Client: What chemical problem does this site on the UPF0122 protein MYPE4850, from Malacoplasma penetrans, pose?

Consultant: Its helices mix greasy side chains with acids and lysines, so an antibody must cover hydrophobic patches without stranding the charges between them. Every structure and outcome here is a computed prediction, with no binding measured.

Client: Here is the target: MKELDLSQISLLIDFYGNLLTDKQLQNLIDYYFNDLSLSEIAANNNVSRTAIHDSIKKSKNELEQFENKLKFIYRFNLRKEIYKQIKDNNLLDQLLETEVEQLWKTK

And the starting antibody Fv, numbered sequentially along each chain: VH: QVQLVQSGAEVKKPGSSVKVSCKASGGTFSNYVYSWVRQAPGQGLEYLGEVRVPLDITNYNKKFKGRVTITADKSTSTAYMELSSLRSEDTAVYYCARRHFLSLLDDFYNPYWGQGTMVTVSS VL: DVVMTQSPLSLPVTLGQPASISCRSSQSLEDFLGDIMLNWFQQRPGQSPRRLIYKASNRDSGVPDRFSGSGSGTDFTLKISRVEAEDVGVYYCMQHLGLRITFGQGTKLEIK

The predicted pose of the binder on its target:
Amino acid sequence: MKELDLSQISLLIDFYGNLLTDKQLQNLIDYYFNDLSLSEIAANNNVSRTAIHDSIKKSKNELEQFENKLKFIYRFNLRKEIYKQIKDNNLLDQLLETEVEQLWKTK
Amino acid sequence: QVQLVQSGAEVKKPGSSVKVSCKASGGTFSNYVYSWVRQAPGQGLEYLGEVRVPLDITNYNKKFKGRVTITADKSTSTAYMELSSLRSEDTAVYYCARRHFLSLLDDFYNPYWGQGTMVTVSS
Amino acid sequence: DVVMTQSPLSLPVTLGQPASISCRSSQSLEDFLGDIMLNWFQQRPGQSPRRLIYKASNRDSGVPDRFSGSGSGTDFTLKISRVEAEDVGVYYCMQHLGLRITFGQGTKLEIK
Repeated sequence: MKELDLSQISLLIDFYGNLLTDKQLQNLIDYYFNDLSLSEIAANNNVSRTAIHDSIKKSKNELEQFENKLKFIYRFNLRKEIYKQIKDNNLLDQLLETEVEQLWKTK
Repeated sequence: QVQLVQSGAEVKKPGSSVKVSCKASGGTFSNYVYSWVRQAPGQGLEYLGEVRVPLDITNYNKKFKGRVTITADKSTSTAYMELSSLRSEDTAVYYCARRHFLSLLDDFYNPYWGQGTMVTVSS
Repeated sequence: DVVMTQSPLSLPVTLGQPASISCRSSQSLEDFLGDIMLNWFQQRPGQSPRRLIYKASNRDSGVPDRFSGSGSGTDFTLKISRVEAEDVGVYYCMQHLGLRITFGQGTKLEIK
């Protein structure tokens, strides 16, 4: 279950974490970022280890499906190569701002 | 003009705690990751951990897990690193560094480093 | 954690001559997008570190073109084509493939 590239899960959370419930997101953070075992997370939440395993598996699959369908990471990576050609720093800054504007302000 | 200004040098006794601040100016504080790196005298660089401000996600070097706490205060644009149960081996210069939270933007945004904070732990 | 190993740890160089610093990682540093998550930093005496190279081979803005990075997989090299007096300092490679960043031991570059 931790075989996913950690840079990949980090980017998925950066782009789509706000689409998960607070509990889903916290379980992913505990497992991948804080390196807690399934048993430790389960104990902290007063649930079974199986419940945590299923929550993390579901959350991971949802994040992957969001990117599979929406492709925000893939398309941003393509646009990045175009942005590197822009010489006008003010225009470039404005465009880059559109890529990150409001990602997390809904909290 | 981006600046990261750290709090001043501290002398601490073994067993105590230290909290180092890193005040950021320039840019939107909430768009960044604040990392902490230390350097013992004559030694190399050692990563402690970071806070990803957009989601308030922390990540720690497991060597320091349980002793280090990294936080961010959006209202004052300040990141903090607190190290507890200090030992003489914790004597070092502590740096904060800032990077954009999206690694895809590394091509466009250079990281910035604070000036460093000397923490001396002596009995 | 990913172990980063630099060589040499001490590098005396005559002004105007080339310098080469090696860095080896305990595992591949290529991420899922094909980017190599390896940075090179310079720390001049008494100063904070400064990034020179990101993604193994890309110079940061303001970094002289005498600095170049190369490598893939687990073997990486920083080269200085013609060493100048201002290049004195300690050079670090750093990996950030996962969330737990690690540095090489550092290479101290000195003028003979």

Should we avoid swapping heavy-chain asparagine 31 to lysine and light-chain phenylalanine 32 to histidine?

Consultant: No, predicted binding rises slightly. Heavy-chain Lys31 forms a salt bridge with target Glu97, which asparagine only grazed. That may outweigh light-chain His32 keeping target Gln8 but losing Asp5, Ser7 and Leu11. Both swaps enter the baseline, the best design so far, from which each trial starts.

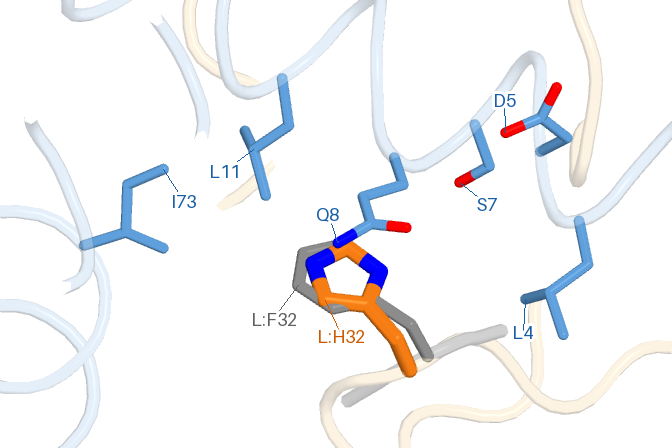
Light-chain phenylalanine 32 (gray) to histidine (orange), with target Asp5, Ser7, Gln8 and Leu11 (blue). In every panel, a dashed line is a polar contact in that particular model; some don't hold up in repeat predictions, and the text doesn't count them.

Client: Up, down or flat after heavy-chain proline 54 to leucine, isoleucine 57 to valine and phenylalanine 101 to arginine?

Consultant: Slightly down, as modelled. Heavy-chain Leu54 and Val57 keep their predecessors' partners. Heavy-chain Arg101 gains a salt bridge to target Asp14 but loses Leu103, perhaps a poor trade, though no swap is isolated.

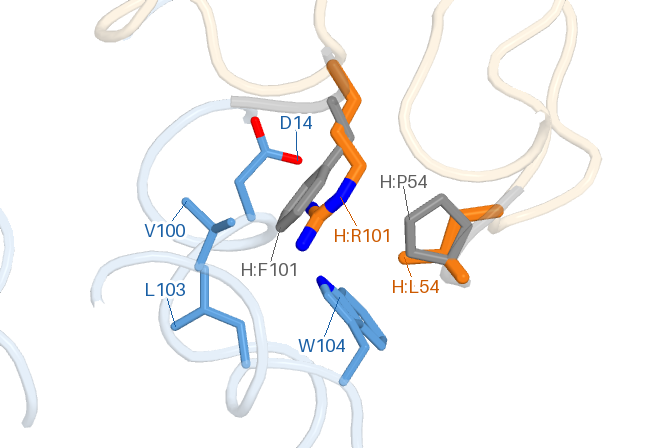
Heavy-chain phenylalanine 101 to arginine and proline 54 to leucine, with target Asp14, Leu103 and Trp104.

Client: Can heavy-chain proline 54 to tyrosine with threonine 58 to asparagine out-bind the baseline?

Consultant: No, a tie is predicted. Heavy-chain Tyr54 still rests against target Trp104 and adds a hydrogen bond to Asp14, but heavy-chain Phe101 loses Trp104, possibly cancelling the gain. Heavy-chain position 58 stays peripheral.

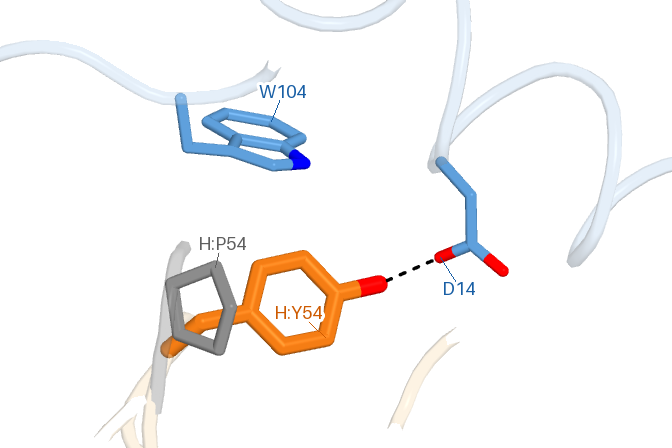
Heavy-chain proline 54 to tyrosine, with target Asp14 and Trp104.

Client: Your verdict on heavy-chain aspartate 107 to tryptophan and phenylalanine 108 to leucine, plus light-chain glycine 98 to lysine: help, hindrance or neither?

Consultant: A large predicted hindrance. In the baseline, heavy-chain Asp107 pairs with target Lys80 and Lys84, while heavy-chain Phe108 nestles among those lysines, Tyr83, Leu92 and Leu96. Removing both charge and ring plausibly destroys an anchor. However, the variant cannot be placed reliably, so its contacts are unknown, and light-chain Lys98 may share the blame.

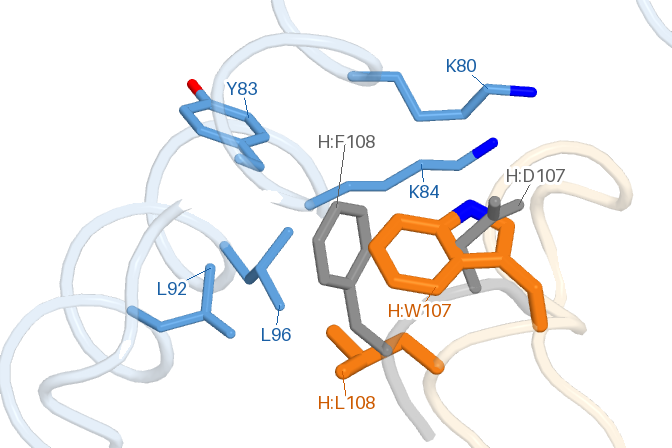
Heavy-chain aspartate 107 to tryptophan and phenylalanine 108 to leucine, with target Lys80, Tyr83 and Lys84.

Client: Should heavy-chain arginine 52 to phenylalanine with isoleucine 57 to methionine be avoided?

Consultant: Yes, predicted binding drops. Heavy-chain Arg52 made a salt bridge to target Asp14, whereas phenylalanine finds no lasting partner. Heavy-chain Met57 shifts from target Ile29 and Phe33 to Leu25 and Gln26. Taking away the acid's countercharge is a likely cost.

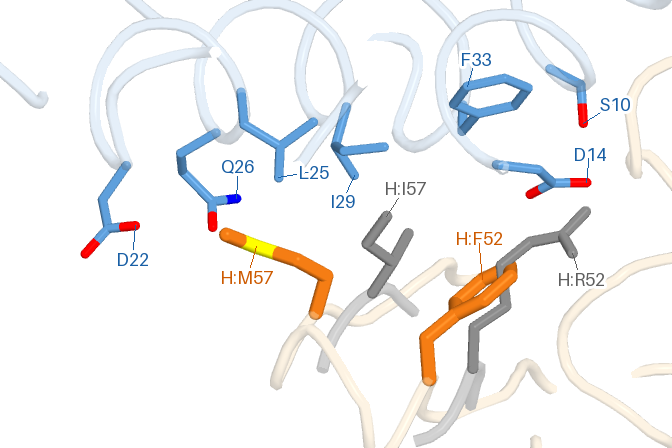
Heavy-chain arginine 52 to phenylalanine and isoleucine 57 to methionine, with target Asp14, Leu25 and Ile29.

Client: Up, down or flat after light-chain glutamine 27 to tyrosine and glycine 98 to tyrosine?

Consultant: Down, in the prediction. Light-chain Tyr27 loses target Glu3, which light-chain Tyr98 picks up. Heavy-chain Pro54 and Phe101 both leave target Trp104, suggesting that the added bulk disturbs the wider fit.

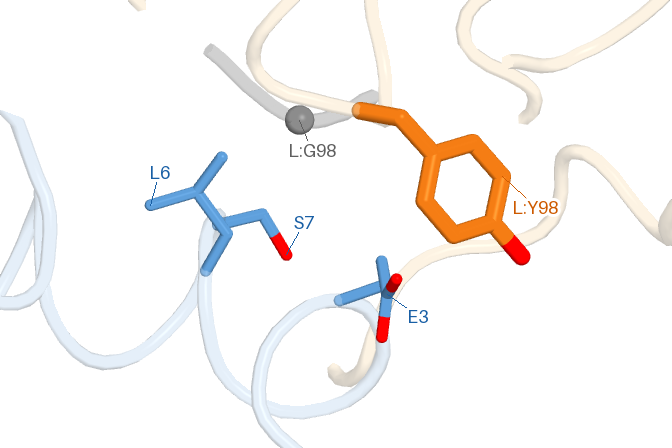
Light-chain glycine 98 to tyrosine, with target Glu3, Leu6 and Ser7.

Client: Can heavy-chain lysine 31 to asparagine, with light-chain histidine 32 to tyrosine and methionine 37 to glutamine, beat the baseline?

Consultant: No, it is expected to tie. The salt bridge to target Glu97 disappears, but light-chain Tyr32 gains target Leu11 and a backbone hydrogen bond to Ser7, which may compensate. Light-chain position 37 has no stable hold either way.

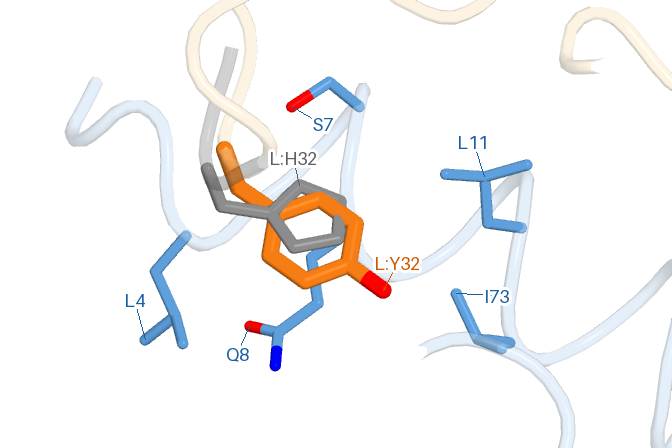
Light-chain histidine 32 to tyrosine, with target Ser7, Gln8 and Leu11.

Client: Help, hindrance or neither: heavy-chain leucine 55 to valine and asparagine 59 to isoleucine, with light-chain aspartate 31 to glutamate?

Consultant: Neither, really, as computed. Heavy-chain positions 55 and 59 still meet target Trp104 and Phe33 respectively, and light-chain position 31 still only brushes the surface. Similar contacts may explain the similar result.

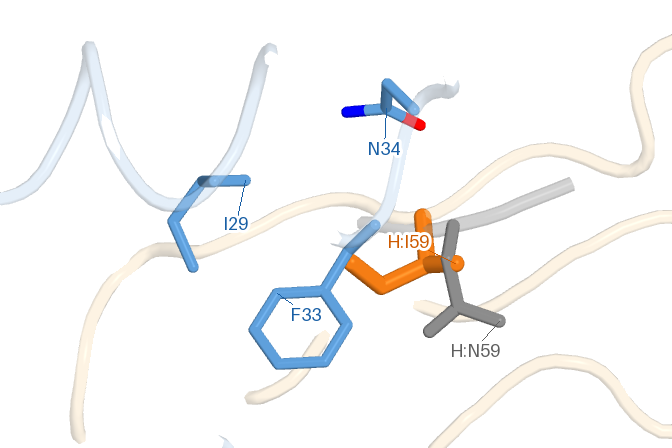
Heavy-chain asparagine 59 to isoleucine, with target Ile29, Phe33 and Asn34.

Client: Should we avoid heavy-chain lysine 31 to asparagine, leucine 105 to methionine and aspartate 107 to glutamate together?

Consultant: Yes, though predicted binding slips only slightly. Heavy-chain Met105 keeps target Phe76 and Leu96, and heavy-chain Glu107 keeps both lysine bridges. The cost may lie in the lost bridge to target Glu97, or in heavy-chain Phe108 leaving target Lys84 and Leu92.

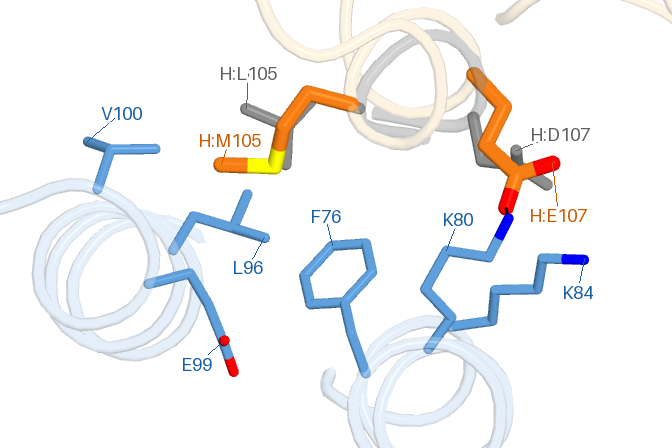
Heavy-chain leucine 105 to methionine and aspartate 107 to glutamate, with target Phe76, Lys80 and Lys84.

Client: Up, down or flat after heavy-chain tyrosine 109 to asparagine, with light-chain leucine 33 to valine and lysine 55 to tyrosine?

Consultant: Predicted binding goes down. Light-chain Tyr55 replaces a like-charge encounter with target Lys80 by a hydrogen bond. But heavy-chain Asn109 hardly reaches target Asp93 and Leu96, which tyrosine held, and light-chain Val33 loses target Ile73. The shorter side chains probably cost more than the charge relief returns.

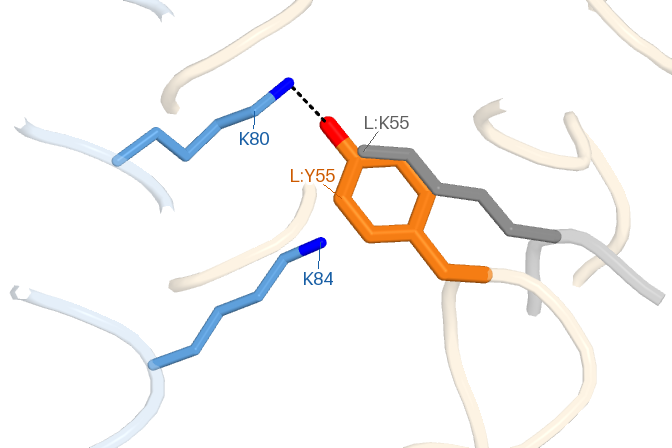
Light-chain lysine 55 to tyrosine, with target Lys80 and Lys84.

Client: Can heavy-chain proline 54 to phenylalanine, with light-chain leucine 99 to methionine and arginine 100 to lysine, out-bind the baseline?

Consultant: Yes, it is predicted to. Heavy-chain Phe54 adds target Leu103 alongside Trp104. Flexible light-chain Met99 keeps target Phe33 and exchanges Leu6 for Ser10, Ile13 and Ile29. Light-chain Lys100 lies against target Phe33 and bridges to Asp35, both of which arginine merely skimmed. Any of the three may contribute, and all join the baseline.

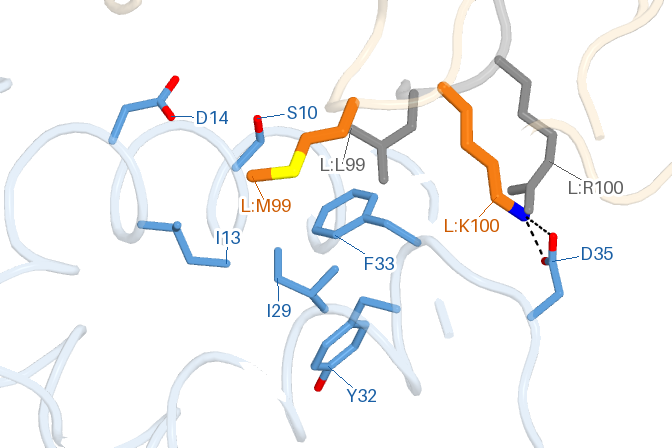
Light-chain leucine 99 to methionine and arginine 100 to lysine, with target Ile13, Ile29, Phe33 and Asp35.

Client: Your verdict on heavy-chain threonine 58 to alanine with light-chain histidine 32 to phenylalanine?

Consultant: Neither help nor hindrance is predicted. Heavy-chain position 58 bonds to target Asn34 through its backbone, which alanine preserves. Light-chain Phe32 adds target Ser7, perhaps offset by several heavy-chain residues leaving target Trp104.

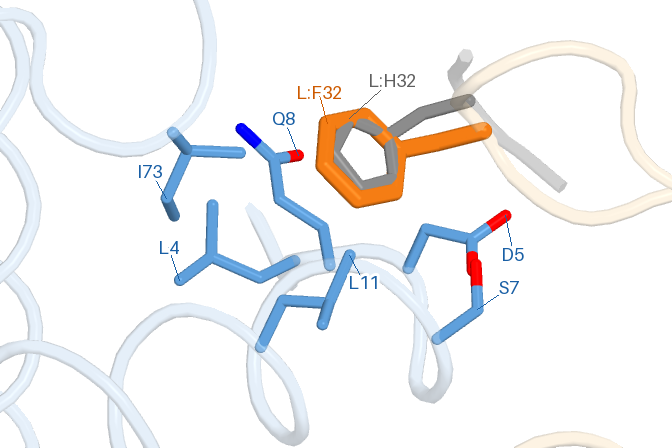
Light-chain histidine 32 to phenylalanine, with target Ser7, Gln8 and Leu11.

Client: Should those same two swaps be avoided when combined with heavy-chain isoleucine 57 to valine?

Consultant: No, modelled binding improves, and all three enter the baseline. Comparison with the previous trial credits heavy-chain Val57, at least in this company. It touches target Leu25 and Ile29 just as isoleucine did, so the contacts don't explain the gain.

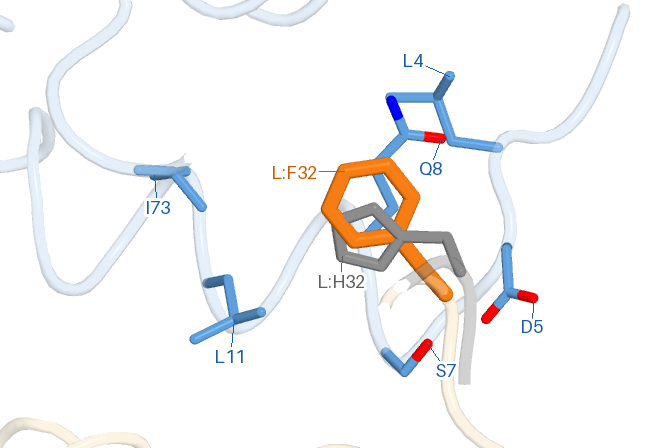
Light-chain histidine 32 to phenylalanine, beside target Ser7, Gln8 and Leu11.

Client: Up, down or flat after heavy-chain leucine 55 to valine and aspartate 107 to glutamate, with light-chain aspartate 35 to glutamine?

Consultant: Down, by prediction. Heavy-chain Val55 loses target Ile13, Gly17 and Asn18, which leucine wasn't holding when this swap appeared earlier. Light-chain Gln35 reduces a salt bridge with target Lys80 to a hydrogen bond. Either could matter, as could the longer heavy-chain Glu107, although its bridges survive.

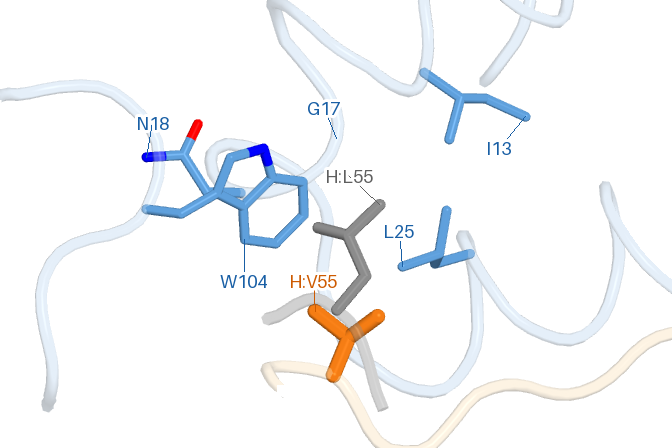
Heavy-chain leucine 55 to valine, with target Ile13, Gly17, Asn18 and Leu25.

Client: Can heavy-chain lysine 31 to asparagine with phenylalanine 101 to arginine out-bind the baseline?

Consultant: No, the computed result is a tie. The bridge to target Glu97 goes. Heavy-chain Arg101 keeps target Leu103 and bonds to the Asp14 backbone, but gives up Val100 and Trp104. Neither original side chain seems indispensable.

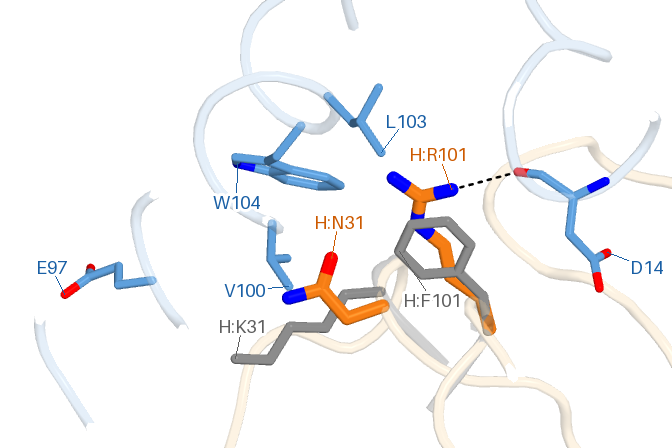
Heavy-chain lysine 31 to asparagine and phenylalanine 101 to arginine, with target Asp14, Glu97 and Leu103.

Client: Help, hindrance or neither: heavy-chain leucine 105 to methionine with light-chain phenylalanine 32 to tyrosine?

Consultant: Neither, as modelled. Heavy-chain Met105 reaches beyond target Phe76 to Leu96 and Val100, and light-chain Tyr32 adds a hydrogen bond to target Gln8. Losses elsewhere, including the bridge from heavy-chain Lys65 to target Glu40, may balance these.

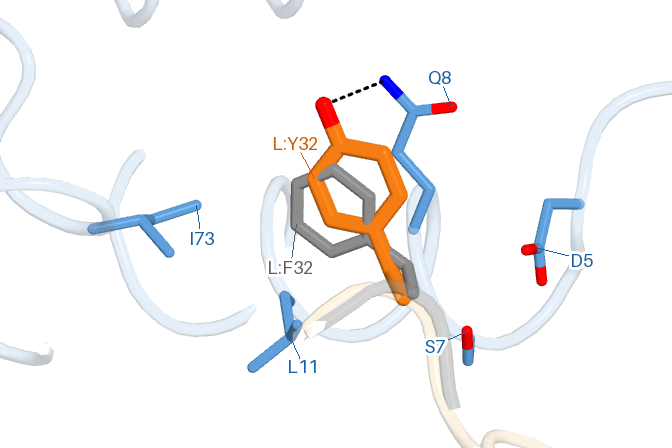
Light-chain phenylalanine 32 to tyrosine, with target Ser7, Gln8 and Leu11.

Client: Should heavy-chain phenylalanine 54 to proline with light-chain glycine 98 to alanine be avoided?

Consultant: Not necessarily; it's predicted to be neutral. Heavy-chain Pro54 keeps target Trp104 but loses Asn18 and Leu103, while light-chain Ala98 settles against target Leu6. Either the ring adds little or the alanine compensates.

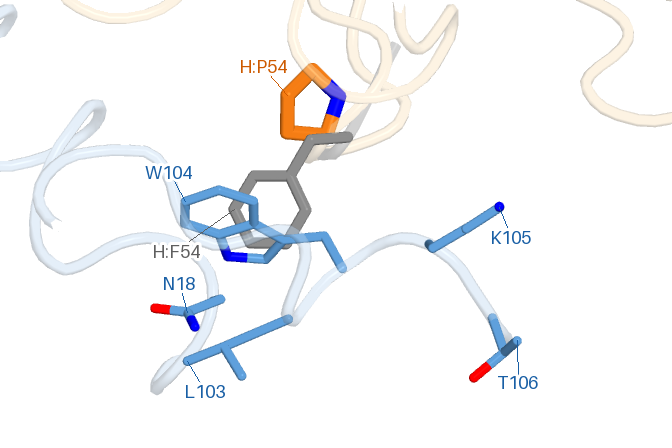
Heavy-chain phenylalanine 54 to proline, with target Asn18, Leu103 and Trp104.

Client: Which design comes out best overall?

Consultant: The baseline from the thirteenth trial: VH: QVQLVQSGAEVKKPGSSVKVSCKASGGTFSKYVYSWVRQAPGQGLEYLGEVRVFLDVANYNKKFKGRVTITADKSTSTAYMELSSLRSEDTAVYYCARRHFLSLLDDFYNPYWGQGTMVTVSS VL: DVVMTQSPLSLPVTLGQPASISCRSSQSLEDFLGDIMLNWFQQRPGQSPRRLIYKASNRDSGVPDRFSGSGSGTDFTLKISRVEAEDVGVYYCMQHLGMKITFGQGTKLEIK

It carries heavy-chain Lys31, Phe54, Val57 and Ala58 with light-chain Met99 and Lys100, and light-chain Phe32 is restored. It is predicted to bind far better than the start, with a confidently modelled interface.

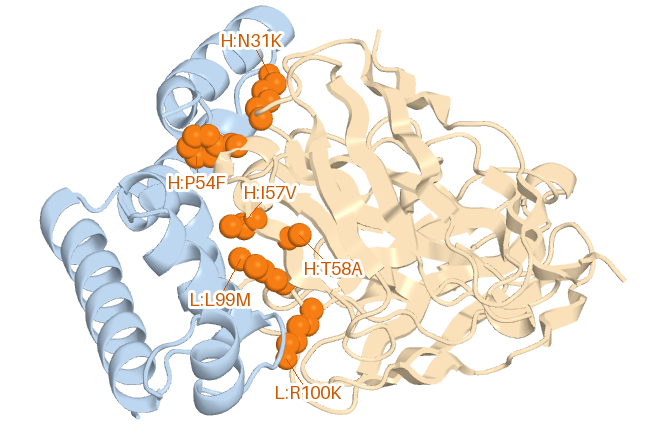
The final complex, with the target pale blue, the antibody pale orange and side chains that differ from the start as orange spheres.

Client: So what does this target want from a binder?

Consultant: The predictions favor countercharges set beside hydrophobic packing. The apparent anchors are heavy-chain Asp107 against target Lys80 and Lys84, the neighbouring heavy-chain aromatics Phe108 and Tyr109 around target Leu96, and heavy-chain Arg52 against target Asp14. That evidence comes from grouped swaps.

Across target Ile13, Leu25, Ile29 and Phe33, they favor well-sized nonpolar side chains: heavy-chain Leu55 and Val57 and light-chain Met99, with light-chain Lys100 meeting target Asp35. Light-chain position 32 accepts several rings, and heavy-chain positions 31, 54, 58, 101 and 105 look tolerant.

They argue against removing the anchoring charges, shortening the large side chains beside target Leu96, or placing tyrosines at light-chain positions 27 and 98 together. An added contact is only worth as much as the fit it leaves elsewhere.